Designing a nanobody against an acylphosphatase

The surface covered by this nanobody comprised two helices and the neighboring loops of an acylphosphatase from Alphaproteobacteria. It presented tryptophans, prolines and aliphatic side chains, interspersed with charged residues. No binding was measured, and every structure and outcome described here was a computed prediction.

The target sequence was: MITYKLHIYGKVQGVWYRKWFHDEAMRLNIHGYVKNSKNYNKVEAVIQGEIESINKIIKLSTIGPPNSSVIKITKILINDNIIYNDFEII

The starting nanobody, 115 residues long, was: QVQLVESGGGLVQAGGSLRLSCAASGFTFSTASMYWYRQAPGKEREWVAAINSNGSLTEYADSVKGRFTISRDNAKNTVYLQMNSLKPEDTAVYYCYVFKRGSYWGQGTQVTVSA

The predicted pose of the binder on its target:
């Protein structure tokens, strides 16, 4: 069980990115959340799950849903002991 | 309506190759990222490969990287999966997938790799 914070930069708002991300997270049994940043070219996510599933969703996120264009993804390891039980769109 | 139709599956010996095709209709294919998934008997459906709208970026699951190649032909509204060096563990139903406000799946094509 590992937790990352993702910052996903690019054309990622207004293109159903959060809904797409949520659906992929649910398929991979990943918990956490995804939200639009106040910066309109960024989406933020917290992803918690098995390392194999985490690696898959990060790879998928570079492609994203139709009409999205991801420029950069950064990830930050989180060691705060918070346990997520669902995956939310905020 | 979105339609995805996979073809090209079959029985092949280990070490062999197959090329899958997915014909797409009912949406603007040239703006869509496209994906391949697979589902082996008794297992969950798993992601295999993804390609962005113009084909400039591709990604693969670790289990197939170096052996499988995703490509697309936007003039034919078709996405492909070239599968080389096939192993028995690649045996699965392979699905084409697109997201357009929701998830759309093809019917699947069976790939069986014999020892």
């Amino acid at each position: 069980m590992i937790t990352y914070k993702l910052h996903i930069y690019g054309k990622v708002q207004g293109v159903w990115y959060r809904k797409w991300f949520h659906d992929e997270a649910m398929r991979l049994n990943i918990h956490g959340y995804v939200k639009n940043s106040k910066n309109y070219n960024k989406v933020e996510a917290v992803i918690q799950g098995e390392i194999e599933s985490i690696n898959k969703i990060i790879k998928l996120s570079t492609i994203g849903p139709p009409n999205s264009s991801v420029i950069k993804i950064t990830k930050i390891l989180i060691n705060d002991n918070i346990i997520y039980n669902d995956f939310e769109i905020i | 309506q979105v339609q995805l139709v996979e073809s090209g599956g079959g029985l092949v010996q280990a070490g062999g190759s197959l090329r899958l095709s997915c014909a797409a209709s009912g949406f603007t294919f040239s703006t869509a990222s496209m994906y391949w998934y697979r589902q082996a008997p008794g297992k969950e459906r798993e992601w295999v490969a993804a390609i962005n709208s113009n084909g400039s970026l591709t990604e693969y699951a670790d289990s197939v990287k170096g052996r499988f190649t995703i490509s697309r032909d936007n003039a034919k509204n078709t996405v492909y999966l070239q599968m080389n060096s096939l192993k028995p563990e690649d045996t699965a139903v392979y699905y084409c997938y697109v997201f357009k406000r929701g998830s759309y799946w093809g019917q699947g094509t069976q790939v069986t790799v014999s020892a």

Residues were numbered sequentially along each chain, not by an antibody convention. All three of the binder's complementarity-determining regions (CDRs) touched the target, as did its framework. Each variant carried one or more swaps in the binder and was compared with the working design, the best obtained so far.

S33G/E59G was evaluated for its effect on binding, and the prediction was unfavorable. In CDR1, S33 had hydrogen-bonded to the backbone of target G64, while E59 in CDR2 had rested against target K59 and I63. The variant could not be placed reliably on the target. Glycine removes side-chain contacts and loosens the backbone, so either swap could have been responsible.

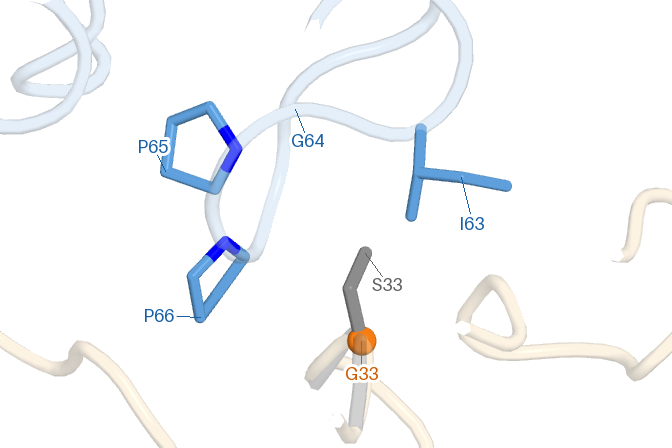
S33G is overlaid on the earlier pose near target I63, G64, P65 and P66, with the old side chain gray, the new one orange and target residues blue. The close-ups each come from a single predicted structure, whose polar contacts are dashed; the text goes by what most predictions agree on, which may be fewer bonds.

The binder with Y35V/T58M was predicted to bind less avidly than the working design. Y35 in CDR1 had lain against target L60 and I63 and hydrogen-bonded to the G64 backbone, whereas T58 in CDR2 had only grazed target I63. No dependable pose emerged. Valine lacks tyrosine's reach and hydroxyl, a plausible cost, although the swaps were not separated.

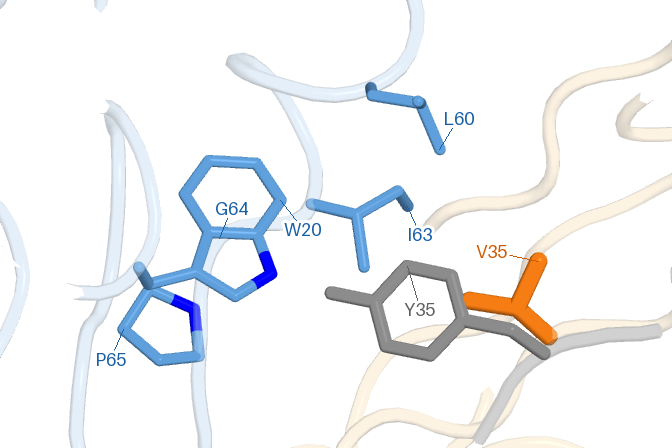
Y35V is shown with target W20, L60, I63 and G64.

With T31L/L57K, the binder was expected to bind more tightly. In CDR1, position 31 exchanged a backbone hydrogen bond to target N67 for glancing contact with P66 and N67. In CDR2, K57 kept leucine's packing against target I63 and added a hydrogen bond to the T62 backbone. Lysine's hydrocarbon stem and terminal amine suit such a double role, but the gain belonged to the pair, and both entered the working design.

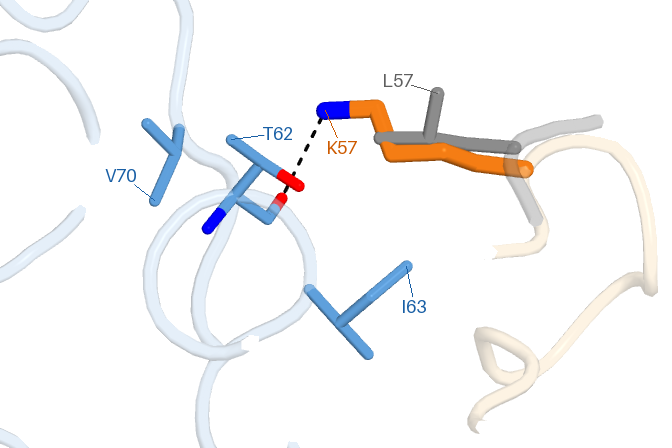
L57K is shown with target T62, I63 and V70.

S33T/Y97N appeared strongly detrimental to predicted binding. Binder S33 had hydrogen-bonded to the target G64 backbone, and Y97 in CDR3 had both packed against and hydrogen-bonded to target R27. The new pose was uncertain. Asparagine may have been too short to replace tyrosine, or threonine's branch may have crowded the target loop.

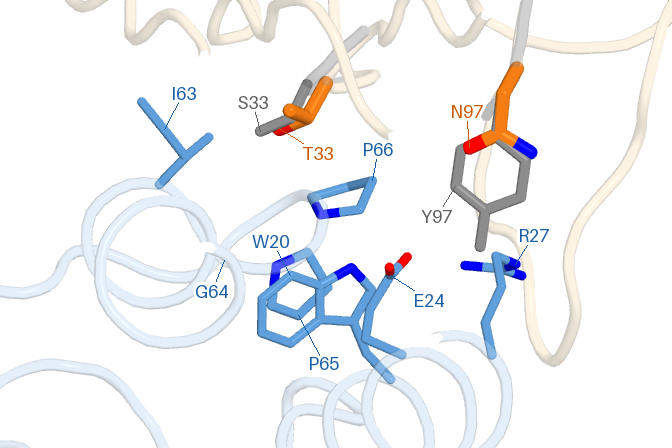
S33T/Y97N is shown with target E24, R27, I63 and G64.

When S33W was evaluated alone, the predicted effect on binding was highly unfavorable. The serine that had bonded to target G64 became the largest side chain, and no reliable pose remained. The space beside that loop was probably too small for an indole ring.

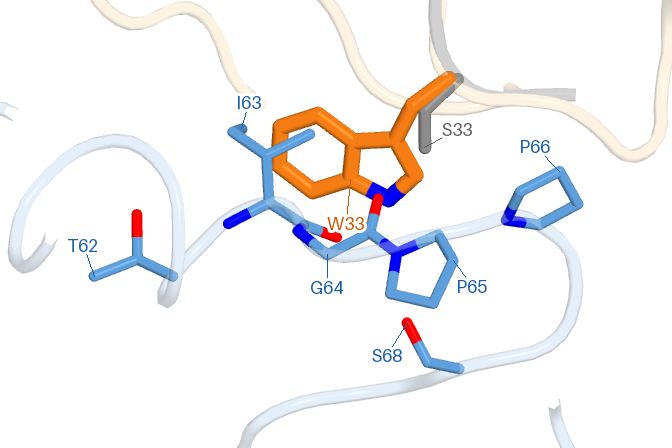
S33W is overlaid on the earlier pose near target I63, G64, P65 and P66.

The binder with L31S/F99V was predicted to bind far less avidly than the working design. Its L31 had merely brushed target P66 and N67, but F99 in CDR3 had nestled among target W16, K19, W20, P65 and P66. Valine probably could not cover this broad patch, though the second swap and an uncertain pose left the cause open.

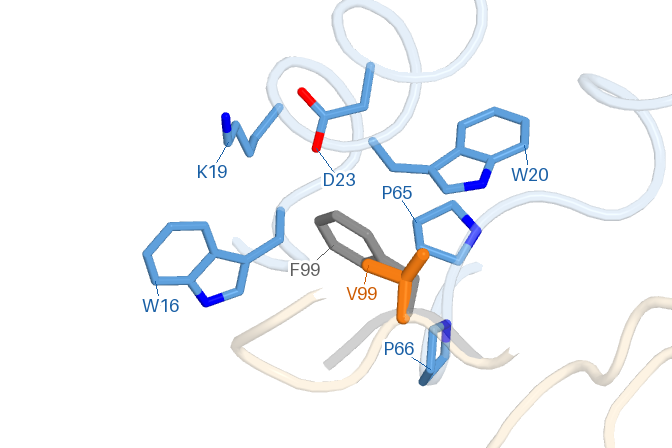
F99V is overlaid on the earlier pose near target W16, K19, W20, P65 and P66.

With Y97M/F99M, binding was expected to be much weaker. Two CDR3 rings disappeared, one from target R27 and the other from the patch around target W20, and the binder could not be positioned with confidence. Flexible methionines apparently could not replace both flat rings and the tyrosine hydroxyl.

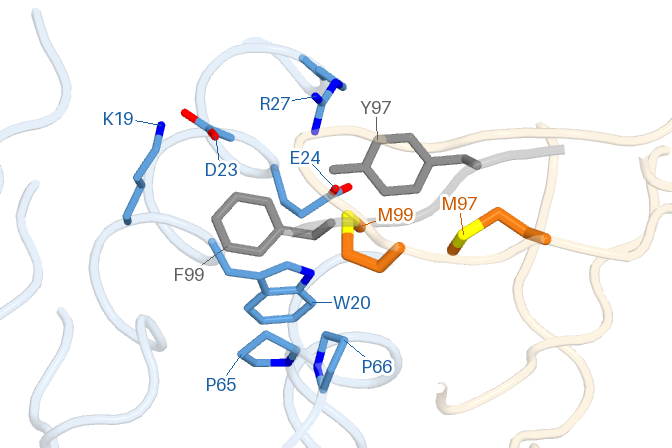
Y97M/F99M is shown with target K19, W20, E24, R27 and P66.

E59I/F99W appeared beneficial to modelled binding. Binder I59 retained contact with target K59 and I63 and added L60, a natural partner for an aliphatic side chain. Binder W99 kept phenylalanine's neighbors and hydrogen-bonded to target D23, as an indole NH can and a phenyl ring cannot. Elsewhere, binder Y37 gained packing against target R27, and binder Y97 a hydrogen bond to target E24. The binder lost hydrogen bonds from S33 to target G64 and from Y35 to target W20, along with its A50 contact with target I63. Both swaps were carried forward.

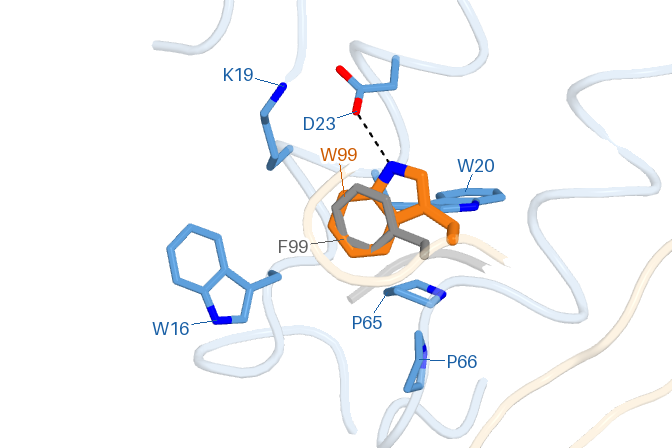
F99W is shown with target W16, K19, W20, D23, P65 and P66.

S33P was assessed next, and the computed effect on binding was highly favorable. Having lost its hydrogen bond, binder S33 had only skimmed target I63 and G64. Proline packed against target I63, P65 and P66. Its compact nonpolar ring probably fitted where tryptophan had been too bulky, and it may also have stiffened CDR1. The swap joined the working design.

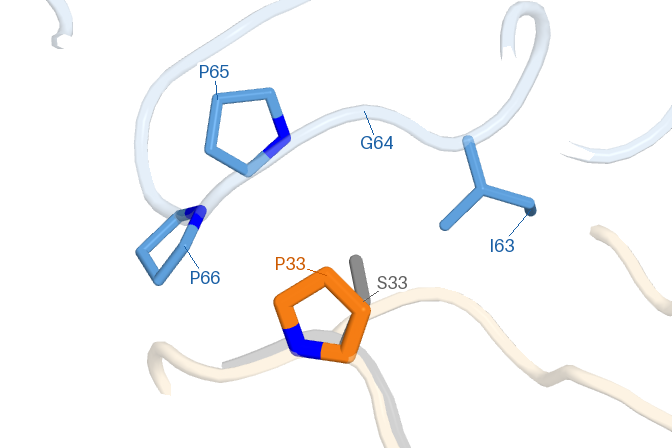
S33P is shown with target I63, G64, P65 and P66.

The binder with W99N/S103G was expected to bind far less avidly than the working design. Its N99 touched target W20 and hydrogen-bonded to E24, but gave up the rest of tryptophan's contacts. Farther along CDR3, glycine lost serine's hydrogen bond to target R27. The new polar contact seemed poor compensation for these combined losses.

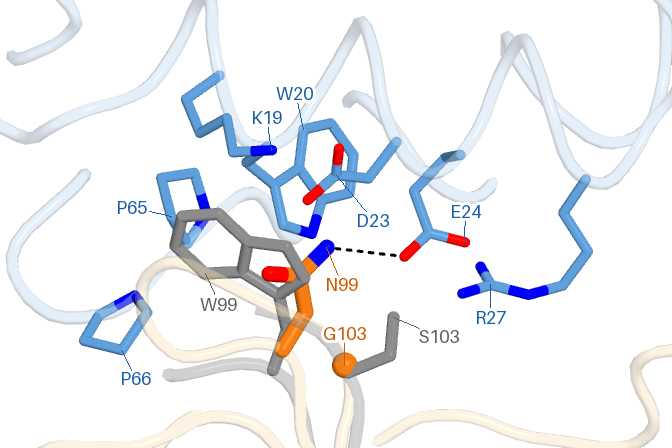
W99N/S103G is shown with target W20, D23, E24 and R27.

With I59E/W99F, which restored two starting residues, the binder was predicted to bind much less tightly. Its position 59 lost target L60, and position 99 lost target P66 and D23, including the hydrogen bond. Binder Y97 also lost its bond to target E24, although binder N52 gained contact with target I63. The earlier pair of swaps thus still mattered with proline in place.

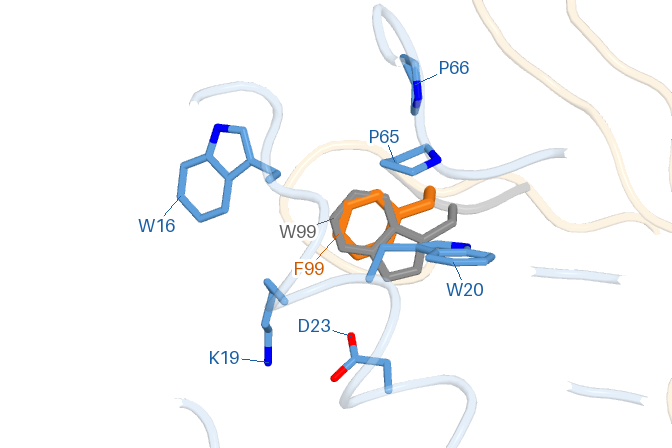
W99F is shown with target W16, K19, W20, D23, P65 and P66.

R101K appeared inconsequential for predicted binding. At this CDR3 position, lysine leaned on target W16 as arginine had, consistent with their similar long, positively charged side chains. A hydrogen bond gained between binder K57 and target T62 brought no evident advantage, and arginine was kept.

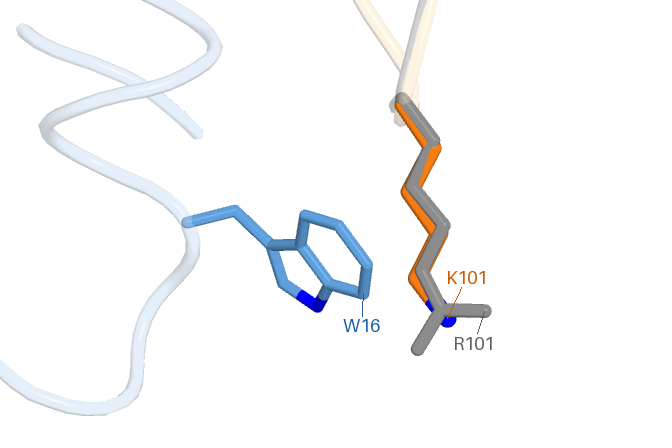
R101K is shown with target W16.

I59L was evaluated for its effect on binding, and the prediction was neutral. Leucine covered target K59, L60 and I63 like its isomer, suggesting that either shape fitted. Binder N52 gained contact with target I63, while the salt bridge from binder E46 to target K56 and the hydrogen bond from binder Y97 to target E24 were lost. Isoleucine stayed.

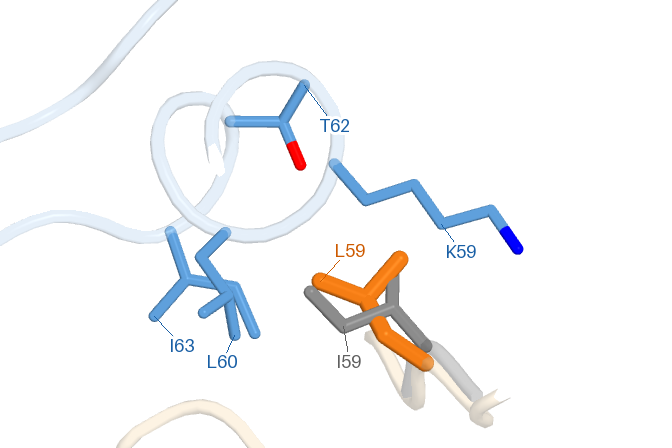
I59L is shown with target K59, L60, T62 and I63.

The binder with K57R/I59F was modelled as binding far less avidly than the working design. Arginine gave up lysine's packing against target I63 and only grazed T62 and V70. Phenylalanine contacted target T62 and I63 but no longer K59 or L60. The larger side chains may have fitted poorly along this helix, though neither was tested alone.

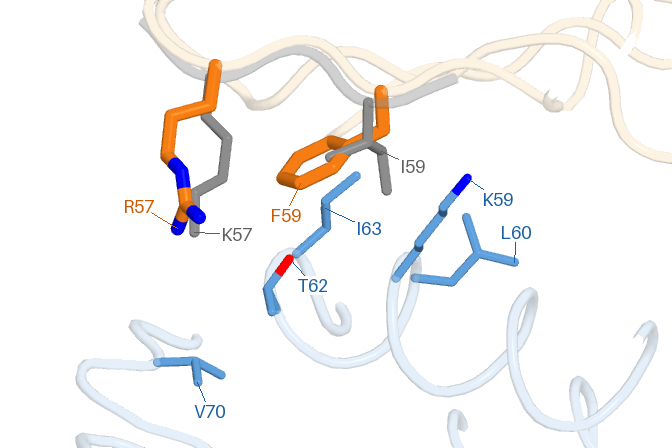
K57R/I59F is shown with target K59, L60, T62, I63 and V70.

With L31Y/R101I, the binder was expected to bind about as tightly. Tyrosine, like leucine, made only marginal contact with target P66 and N67, and isoleucine maintained packing against target W16. This suggested that binder position 101 did not require a charge. Neither swap was retained.

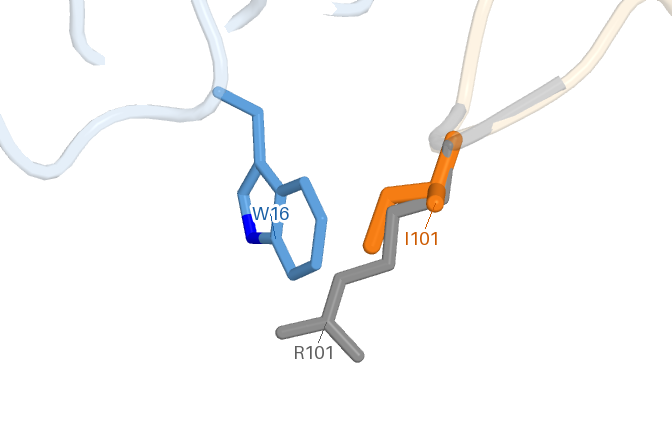
R101I is shown with target W16.

W99F alone appeared strongly detrimental to computed binding. Phenylalanine still met target K19, W20 and P65, but lost W16, P66 and D23, and binder Y97 no longer bonded to target E24. This variant isolated the value of tryptophan, which probably lay in its larger ring and its hydrogen bond to target D23.

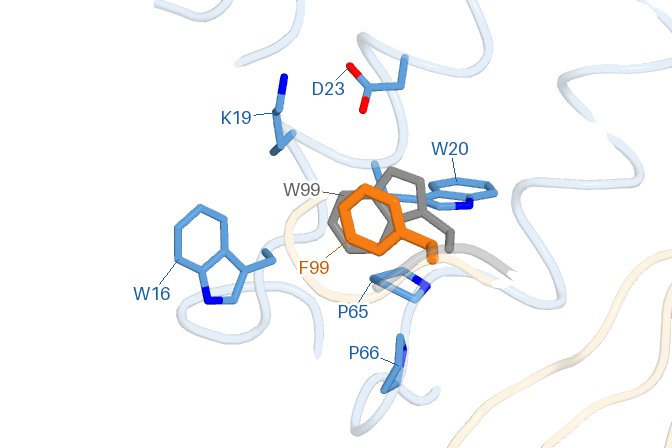
The single swap W99F is shown with target W16, K19, W20, D23, P65 and P66.

On evaluation, A32F/R101M received a favorable binding prediction. In CDR1, A32 had scarcely reached target P66, whereas phenylalanine packed against it, a common pairing of aromatic and proline rings. Methionine preserved the contact with target W16, although binder W99 lost its own contact there and binder Y97 lost its bond to target E24. The new ring was a plausible source of the gain, but its share was not isolated. Both swaps entered the working design.

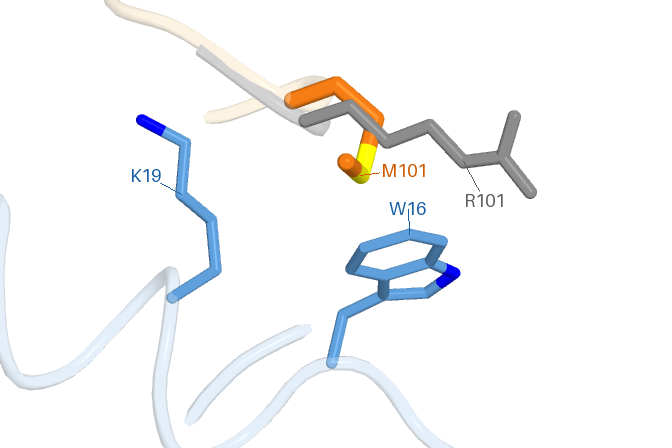
R101M is shown with target W16 and K19.

The binder with L31V was predicted to bind about as avidly as the working design. Both side chains only brushed target P66, consistent with a tolerant position at the rim. Binder E46 came near the like-charged target E52 without an evident net penalty. Leucine was kept.

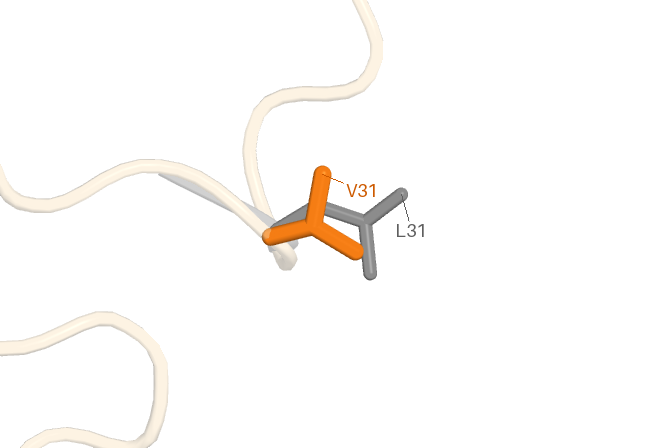
L31V is shown with no target residue close enough to be drawn.

The best design overall carried T31L/A32F/S33P/L57K/E59I/F99W/R101M. It had a confidently modelled interface and was predicted to bind far better than the starting nanobody.

Its sequence was: QVQLVESGGGLVQAGGSLRLSCAASGFTFSLFPMYWYRQAPGKEREWVAAINSNGSKTIYADSVKGRFTISRDNAKNTVYLQMNSLKPEDTAVYYCYVWKMGSYWGQGTQVTVSA

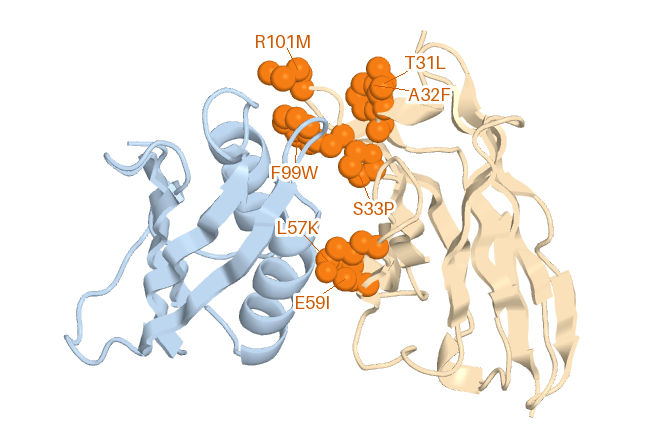
The whole final complex is shown with the target pale blue, the binder pale orange and the side chains that differ from the start as orange spheres.

The predictions most clearly favored two binder residues, each supported by a single swap: tryptophan at 99, spanning target K19, W20, P65 and P66 while hydrogen-bonding to D23, and proline at 33, against target I63, P65 and P66. Isoleucine and leucine served about equally at binder position 59, over target K59, L60 and I63. The binder's lysine at 57, phenylalanine at 32 and methionine at 101 were favored only within paired swaps, and positions 31 and 101 accepted several side chains.

Around these positions, the best model retained binder Y37, Y97, S103 and W105 against target R27, binder Y35 and W47 against target L60, and salt bridges from binder E46 and D62 to target K56 and K59, respectively, though none was tested singly. The predictions argued against a bulky residue at binder position 33 and a smaller one than tryptophan at 99. On the less direct evidence of paired swaps, they also favored keeping the binder's tyrosines at 35 and 97, and avoiding glycine at its contact positions and the combination of arginine at 57 with phenylalanine at 59.